The target is a mechanosensitive ion channel family protein from Novosphingobium, possibly just one domain of it. The binding site lies mainly on two helices, and the binder is a nanobody.

Target sequence: MAGSLKKLTYGDSEGRIVLPVGVAYGSEPEKVRKLLADIAVSHEKVLGDPPPRVVIDTLGDNAINLNLLCFLGDVNQRMTVRSDLYFAIIKALDEVGISIPYPQRELWLHDARMPQAAKDL

Starting nanobody sequence: QVQLAESGGGLVQPGGSLRLSCSASGGDGEIHIMGWYRQAPGKQRELVASILMASPSFTNYADSVKGRFTISRDNVEKRVYLEMNNLKPEDTAVYYCNAIQDGTKYWGQGTQVTVSS

In silico complex, binder last:
């Protein structure tokens, strides 16, 4: 595992969690970074030292892929905190108008529900 | 630096109500989250409630206050409120306003809430 040294420094088994988050191209990455970091800092189980970090992981075909990295004081709560943070992130991105990319085919099918006025013809 | 100004604490009988208010000013950048923490003598500071400033529907409450306390906000004025109903002696604490800007937590000076017969 010669390439795993970087990974072992911040692995989940040492109280760190990593939350991948994809946002649409056209989003301002620095605004997203600040929002995600603030959400993590607001969670009572997330440590402030080391502080949460947000990094761009990849520039994907449909999304800017970010990683939110946090540390927990109690590793036994990792699944709960991860879920709490994802619920908060999804809601926050929606409320501030930052799109989470959606496959075009799936989005088109949802939009096939015609406006009520069109249905009344 | 974000500055927080709190008001609304006091002495109240069990079953009574209080409304806390806090305003944020200063600092460079967006305040995404504001909230309230409390600290009783000899205990650690704990979250009471928090709210996303962009959305009134995104709130978070400690289990001990759910159904009794309501957090709300005014994002234009950067104000947060805590409506505390059906207060109990165990709610006695110093209540601190909190704001988060660019990953840093900021705190008010605290306001005392005392619930006693």
């Amino acid at each position: 595992m010669a390439g795993s040294l970087k990974k072992l420094t911040y692995g989940d088994s040492e109280g760190r969690i990593v939350l991948p988050v994809g946002v649409a191209y056209g989003s301002e990455p620095e605004k997203v970074r600040k929002l995600l970091a603030d959400i993590a800092v607001s969670h009572e189980k997330v440590l402030g030292d080391p502080p949460p970090r947000v990094v761009i992981d990849t520039l994907g075909d449909n999304a800017i892929n970010l990683n939110l990295l946090c540390f927990l004081g109690d590793v036994n709560q990792r699944m709960t905190v991860r879920s709490d943070l994802y619920f908060a992130i999804i809601k926050a991105l929606d409320e501030v108008g930052i799109s989470i990319p959606y496959p075009q085919r799936e989005l088109w099918l949802h939009d096939a529900r015609m406006p009520q006025a069109a249905k009344d013809l | 630096q974000v500055q927080l100004a709190e008001s609304g604490g006091g002495l109240v009988q069990p079953g009574g109500s209080l409304r806390l208010s806090c305003s944020a000013s200063g600092g460079d950048g967006e305040i995404h989250i504001m909230g309230w923490y409390r600290q009783a003598p000899g205990k650690q500071r704990e979250l009471v409630a928090s709210i996303l400033m962009a959305s009134p529907s995104f709130t978070n409450y400690a289990d001990s206050v759910k159904g009794r306390f309501t957090i709300s906000r005014d994002n234009v004025e950067k104000r947060v409120y805590l409506e505390m109903n059906n207060l109990k002696p165990e709610d006695t604490a110093v209540y601190y306003c909190n704001a988060i800007q660019d990953g840093t937590k900021y705190w008010g000076q605290g306001t005392q809430v005392t619930v006693s017969s």

Residues are numbered sequentially along each chain, not by an antibody scheme. On the target, one helix contributes residues from R33 to S42, and the other from A88 to V96. Every structure and outcome here is computed, and none is measured. Each variant is built on, and compared with, the best design so far.

## Variant 1: S57Y

Q: How is binding affected by S57Y, in the binder's CDR2?

A: It isn't, really, according to the prediction. The serine donates or accepts a hydrogen bond with the target's K91, whereas the tyrosine only grazes the target's E95. The ring adds little, and the lost bond appears to cost little. The starting design stays.

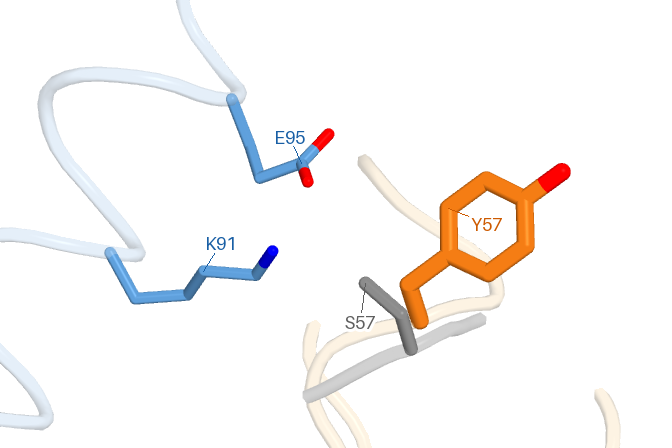
S57Y beside the target's K91 and E95, with the old side chain gray, the new one orange and target residues blue. Only one of the repeated predictions is pictured each time, with dashes for its possible hydrogen bonds; the discussion ignores those that don't recur across predictions.

## Variant 2: F58H

Q: What happens to binding when the binder carries F58H in CDR2?

A: Predicted binding stays about level. Like phenylalanine, histidine lies against the target's A88 and K91, although the binder's S57 loses its hydrogen bond to K91. One flat ring can apparently stand in for another here. The substitution is not kept.

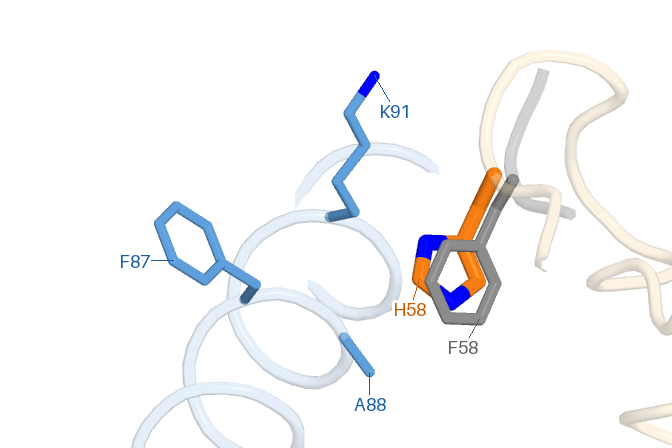
F58H with the target's F87, A88 and K91.

## Variant 3: L52E

Q: Could L52E, in CDR2, give the binder a tighter hold on the target?

A: No, a looser hold is predicted. Leucine rests on the target's A92, while the glutamate variant cannot be placed reliably. A likely reason is that a charge suits this largely nonpolar patch poorly, especially with the target's acidic E95 nearby. L52 stays.

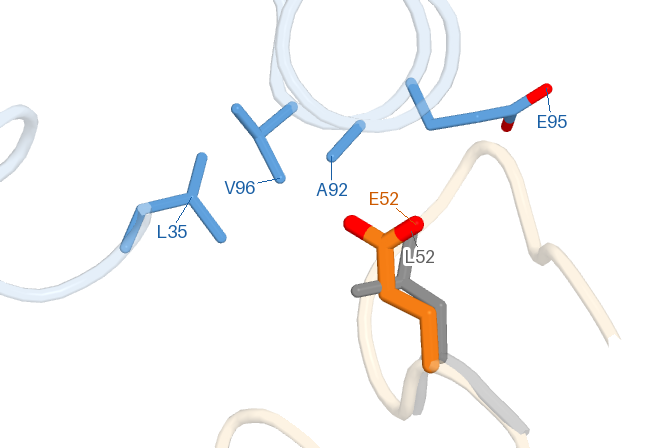
L52E laid onto the earlier design's pose, with the target's L35, A92, E95 and V96.

## Variant 4: D102S

Q: How does D102S, in CDR3, affect binding?

A: Negatively, in the model. The aspartate forms a salt bridge with the target's R33, touches K34 and hydrogen-bonds to D38 through its backbone. With serine, the binder's position becomes uncertain. Losing a negative charge beside two basic residues may be the cause, though a change in loop shape could also matter. D102 stays.

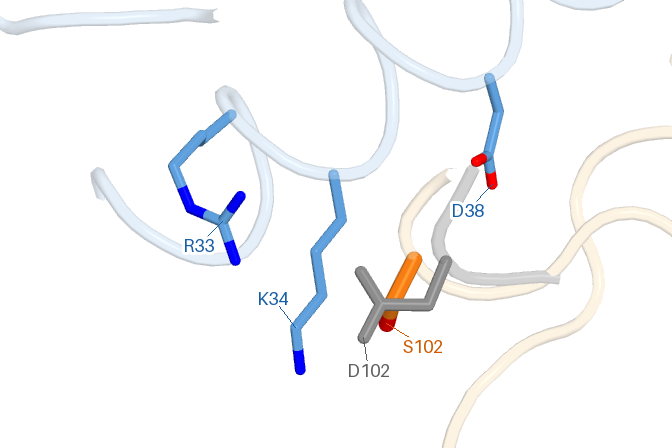
D102S with the target's R33, K34 and D38.

## Variant 5: F58L

Q: What happens to binding with F58L in CDR2?

A: Predicted binding deteriorates. Phenylalanine covers the target's A88 and K91, but leucine yields no dependable binding mode. Since histidine is tolerated, a flat ring may matter more here than hydrophobicity alone. F58 stays.

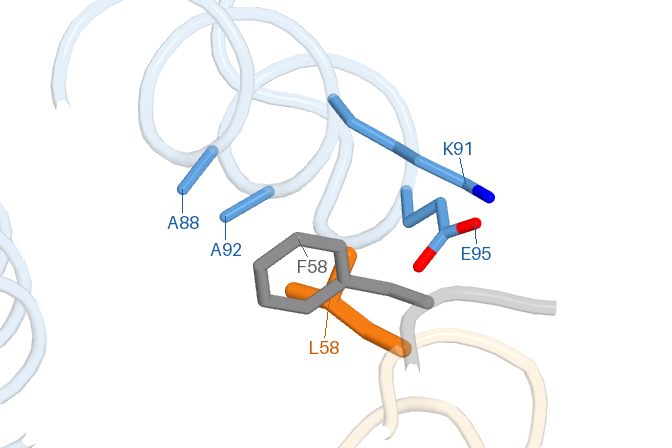
F58L with the target's A88, K91, A92 and E95.

## Variant 6: G103Y

Q: Could G103Y, in CDR3, tighten the binder's hold?

A: No, the modelled hold is looser. Glycine makes a backbone hydrogen bond to the target's D38, and with tyrosine no trustworthy arrangement emerges. A bulky, rigid ring may be hard to fit so close to the helix. The substitution is dropped.

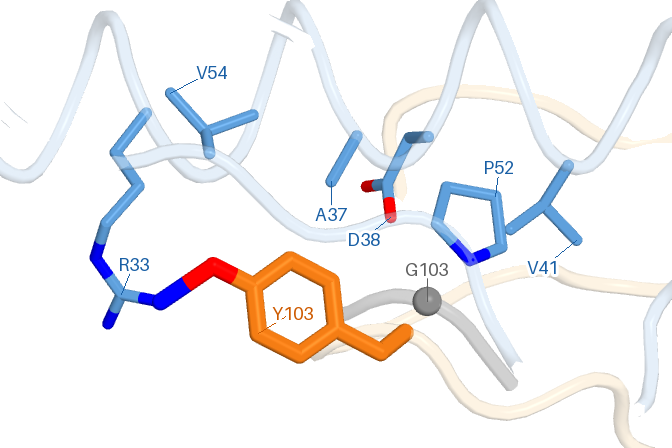
G103Y with the target's R33, A37, D38, V41, P52 and V54.

## Variant 7: S55N

Q: How is binding affected by S55N, in CDR2?

A: It is predicted to suffer. Serine sits against the target's E95 and hydrogen-bonds to it, whereas the asparagine variant has no well-defined placement. An amide can also donate hydrogen bonds, but its greater size and different geometry may not suit this close contact. S55 stays.

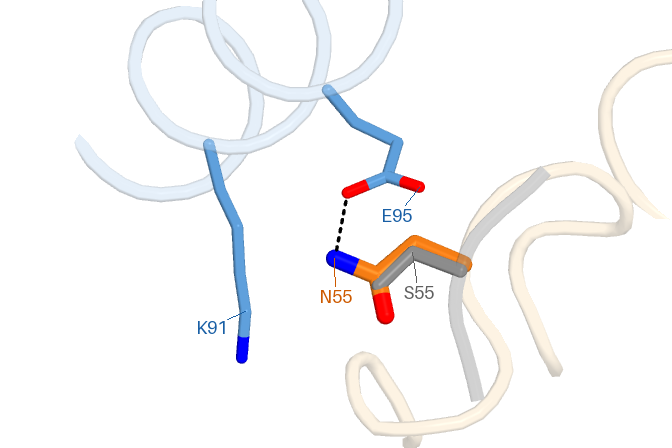
S55N with the target's K91 and E95.

## Variant 8: S55T

Q: What happens to binding when the binder carries S55T in CDR2?

A: Binding probably deteriorates, going by the prediction. Threonine retains the hydroxyl that could reach the target's E95, yet the modelled complex is unreliable. Its extra methyl may crowd the contact or alter the loop. Taken with asparagine, this suggests that a small side chain matters, and serine remains.

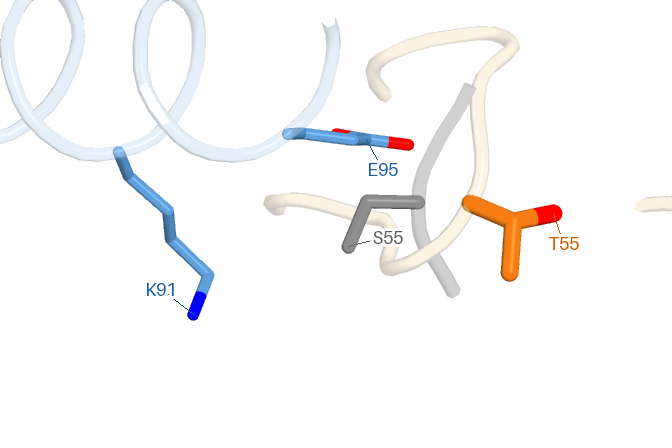
S55T with the target's K91 and E95.

## Variant 9: K105Y

Q: Could K105Y, in CDR3, give a tighter hold?

A: No, a looser one is expected. Lysine lies against the target's V41, presumably using its flexible hydrocarbon stem. The tyrosine variant does not settle convincingly on the target, and the contacts do not reveal whether shape or lost charge is responsible. K105 stays.

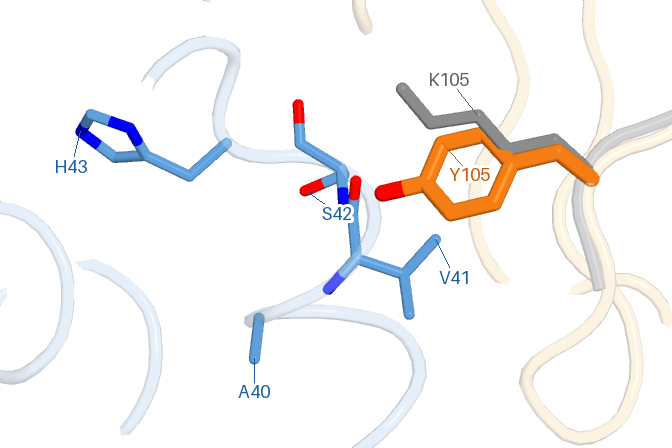
K105Y laid onto the earlier design's pose, with the target's A40, V41, S42 and H43.

## Variant 10: G103D

Q: How does G103D, in CDR3, affect binding?

A: Negatively, as computed. Glycine's backbone bonds to the target's D38, while aspartate leaves the binder's placement in doubt. The new carboxylate would sit near D38 and beside the binder's own D102, so repulsion is a plausible explanation. The starting design is still the best design so far.

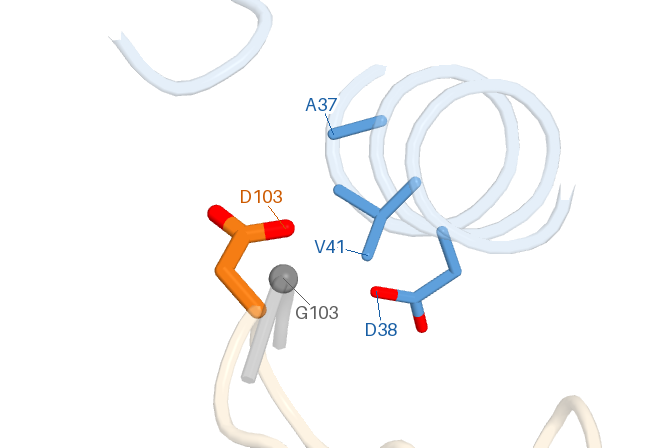
G103D with the target's A37, D38 and V41.

## Variant 11: G103Q

Q: What happens to binding with G103Q in CDR3?

A: Predicted binding improves. Glutamine preserves the backbone hydrogen bond to the target's D38 and adds contact with A37 and V41. Being neutral and flexible, it can probably lie along the helix without aspartate's charge or tyrosine's bulk.

Elsewhere, the binder's K105 gains a hydrogen bond to the backbone of the target's V41. The binder's S57 loses its bond to K91, and D102 loses both its salt bridge to R33 and its contact with K34. That salt bridge therefore seems dispensable, at least here. G103Q is carried forward.

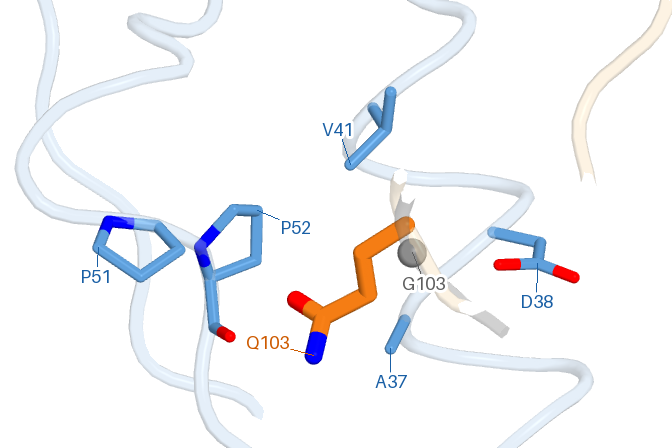
G103Q with the target's A37, D38, V41, P51 and P52.

## Variant 12: I33F

Q: Could I33F, in CDR1, give the binder a tighter hold?

A: Yes, a much tighter hold is predicted. Isoleucine touches the target's I39 and S42, and phenylalanine keeps those contacts while also reaching D38. The broad nonpolar ring probably covers this face of the helix more completely. The best design so far now carries G103Q+I33F.

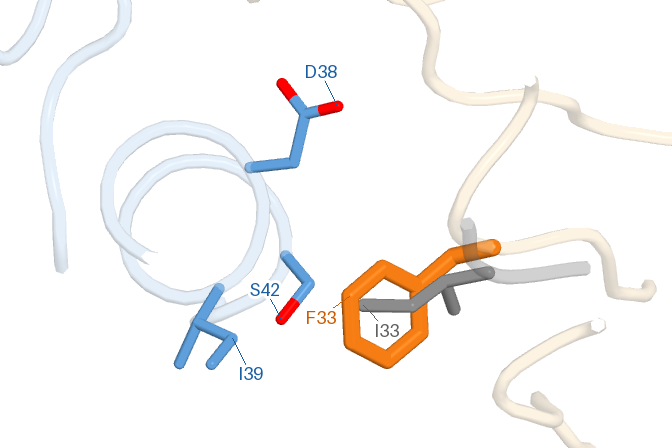
I33F with the target's D38, I39 and S42.

## Variant 13: F58Y

Q: How is binding affected by F58Y, in CDR2?

A: Very negatively, in the prediction. In the best design so far, F58 contacts the target's A88, K91, A92 and E95. Tyrosine retains only K91, and the binder's S55 and S57 both lose hydrogen bonds to E95. The added hydroxyl may make the ring too long for its place and shift the loop. Length is a likelier problem than polarity, since the smaller, polar histidine is tolerated in the starting design. F58 stays.

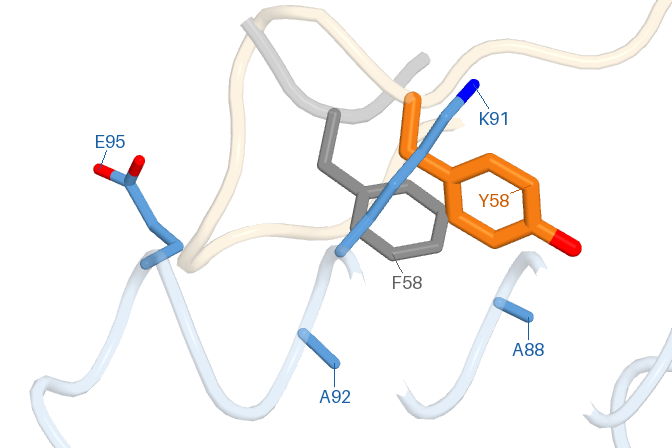
F58Y with the target's A88, K91, A92 and E95.

## Variant 14: I100M

Q: What happens to binding when the binder carries I100M in CDR3?

A: Predicted binding deteriorates sharply. Isoleucine nestles against the target's D38, V41 and S42, whereas methionine gives no credible docking arrangement. Both are hydrophobic, so shape is the likely difference: a compact, branched side chain may fit better than a long, flexible one. I100 stays.

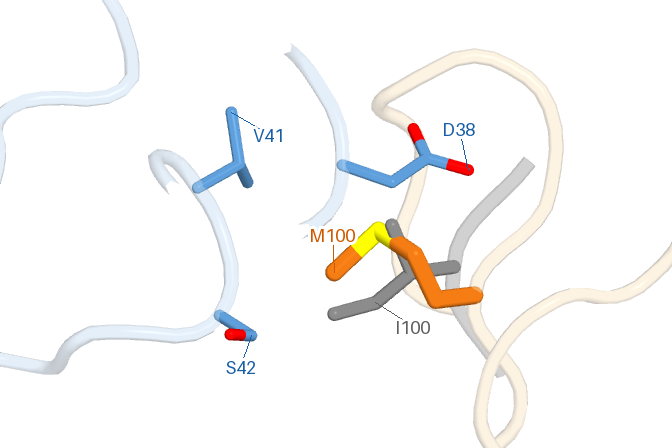
I100M with the target's D38, V41 and S42.

## Variant 15: L52F

Q: Could L52F, in CDR2, tighten the hold on the target?

A: Yes, the modelled hold is tighter. Leucine reaches only the target's A92, while phenylalanine also meets L35, E95 and V96, spanning both helices. The added nonpolar contact appears to outweigh the loss of the hydrogen bond from the binder's S57 to E95. A preference for nonpolar bulk also fits the poorer result with glutamate. The best design so far becomes G103Q+I33F+L52F.

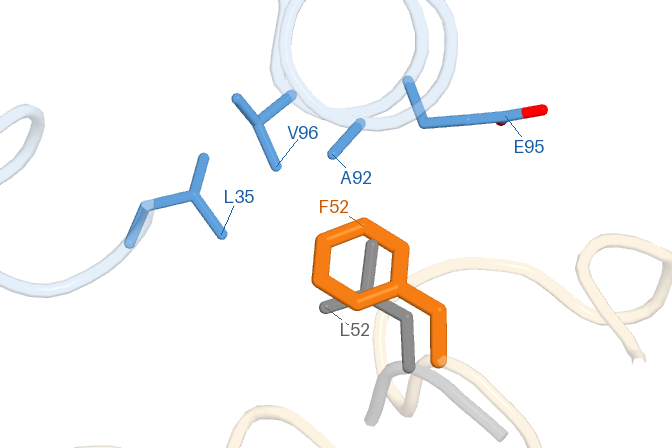
L52F with the target's L35, A92, E95 and V96.

## Variant 16: F33H

Q: How does F33H, in CDR1, affect binding?

A: It is predicted to weaken greatly. Phenylalanine lies across the target's D38, I39 and S42, but with histidine the binder cannot be positioned with any certainty. A smaller, polar ring probably covers I39 poorly. As even isoleucine supports a defined interface, this position seems to need hydrophobicity more than a ring as such. F33 stays.

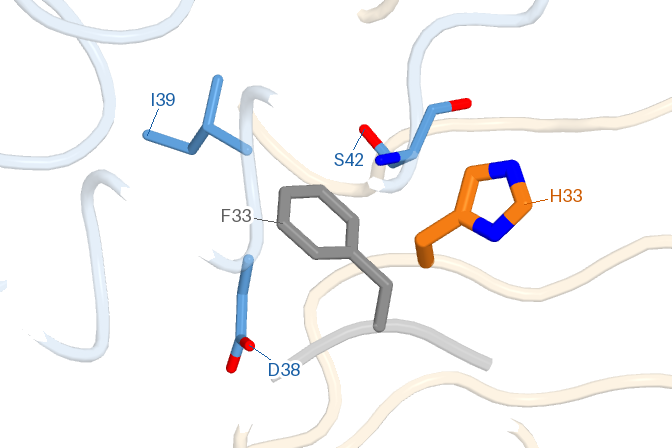
F33H with the target's D38, I39 and S42.

## What the target wants

The best design overall carries I33F+L52F+G103Q. Its predicted binding is far better than that of the starting design, and its interface is modelled with confidence.

Final nanobody sequence: QVQLAESGGGLVQPGGSLRLSCSASGGDGEIHFMGWYRQAPGKQRELVASIFMASPSFTNYADSVKGRFTISRDNVEKRVYLEMNNLKPEDTAVYYCNAIQDQTKYWGQGTQVTVSS

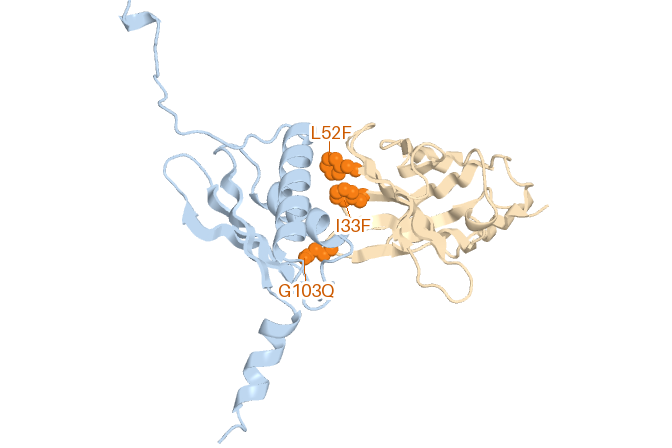
The whole final complex, with the target pale blue, the binder pale orange and the side chains that differ from the start as orange spheres.

The predictions favor broad nonpolar coverage of both helices. Phenylalanine at binder position 33 covers the target's I39 and its neighbors, and another at 52 links L35 with A92 and V96. Position 58 favors a flat ring no longer than phenylalanine against A88, K91 and A92. Position 100 favors branched isoleucine beside V41, and 103 favors neutral, flexible glutamine along A37 and V41.

The modelled polar anchors are the target's D38 and E95. D38 takes hydrogen bonds from the binder's H32, which is never varied, and from the backbone at 102 and 103, while E95 pairs with the small S55. The binder's D102 and K105 are preferred to the one replacement tried for each. Position 57 appears more forgiving.

The predictions argue against acidic side chains at binder positions 52 and 103, histidine at 33, tyrosine at 58, 103 or 105, and enlarging S55. Even the conservative-looking F58L and I100M fare worse, suggesting that this target asks for the right shape as well as the right chemistry.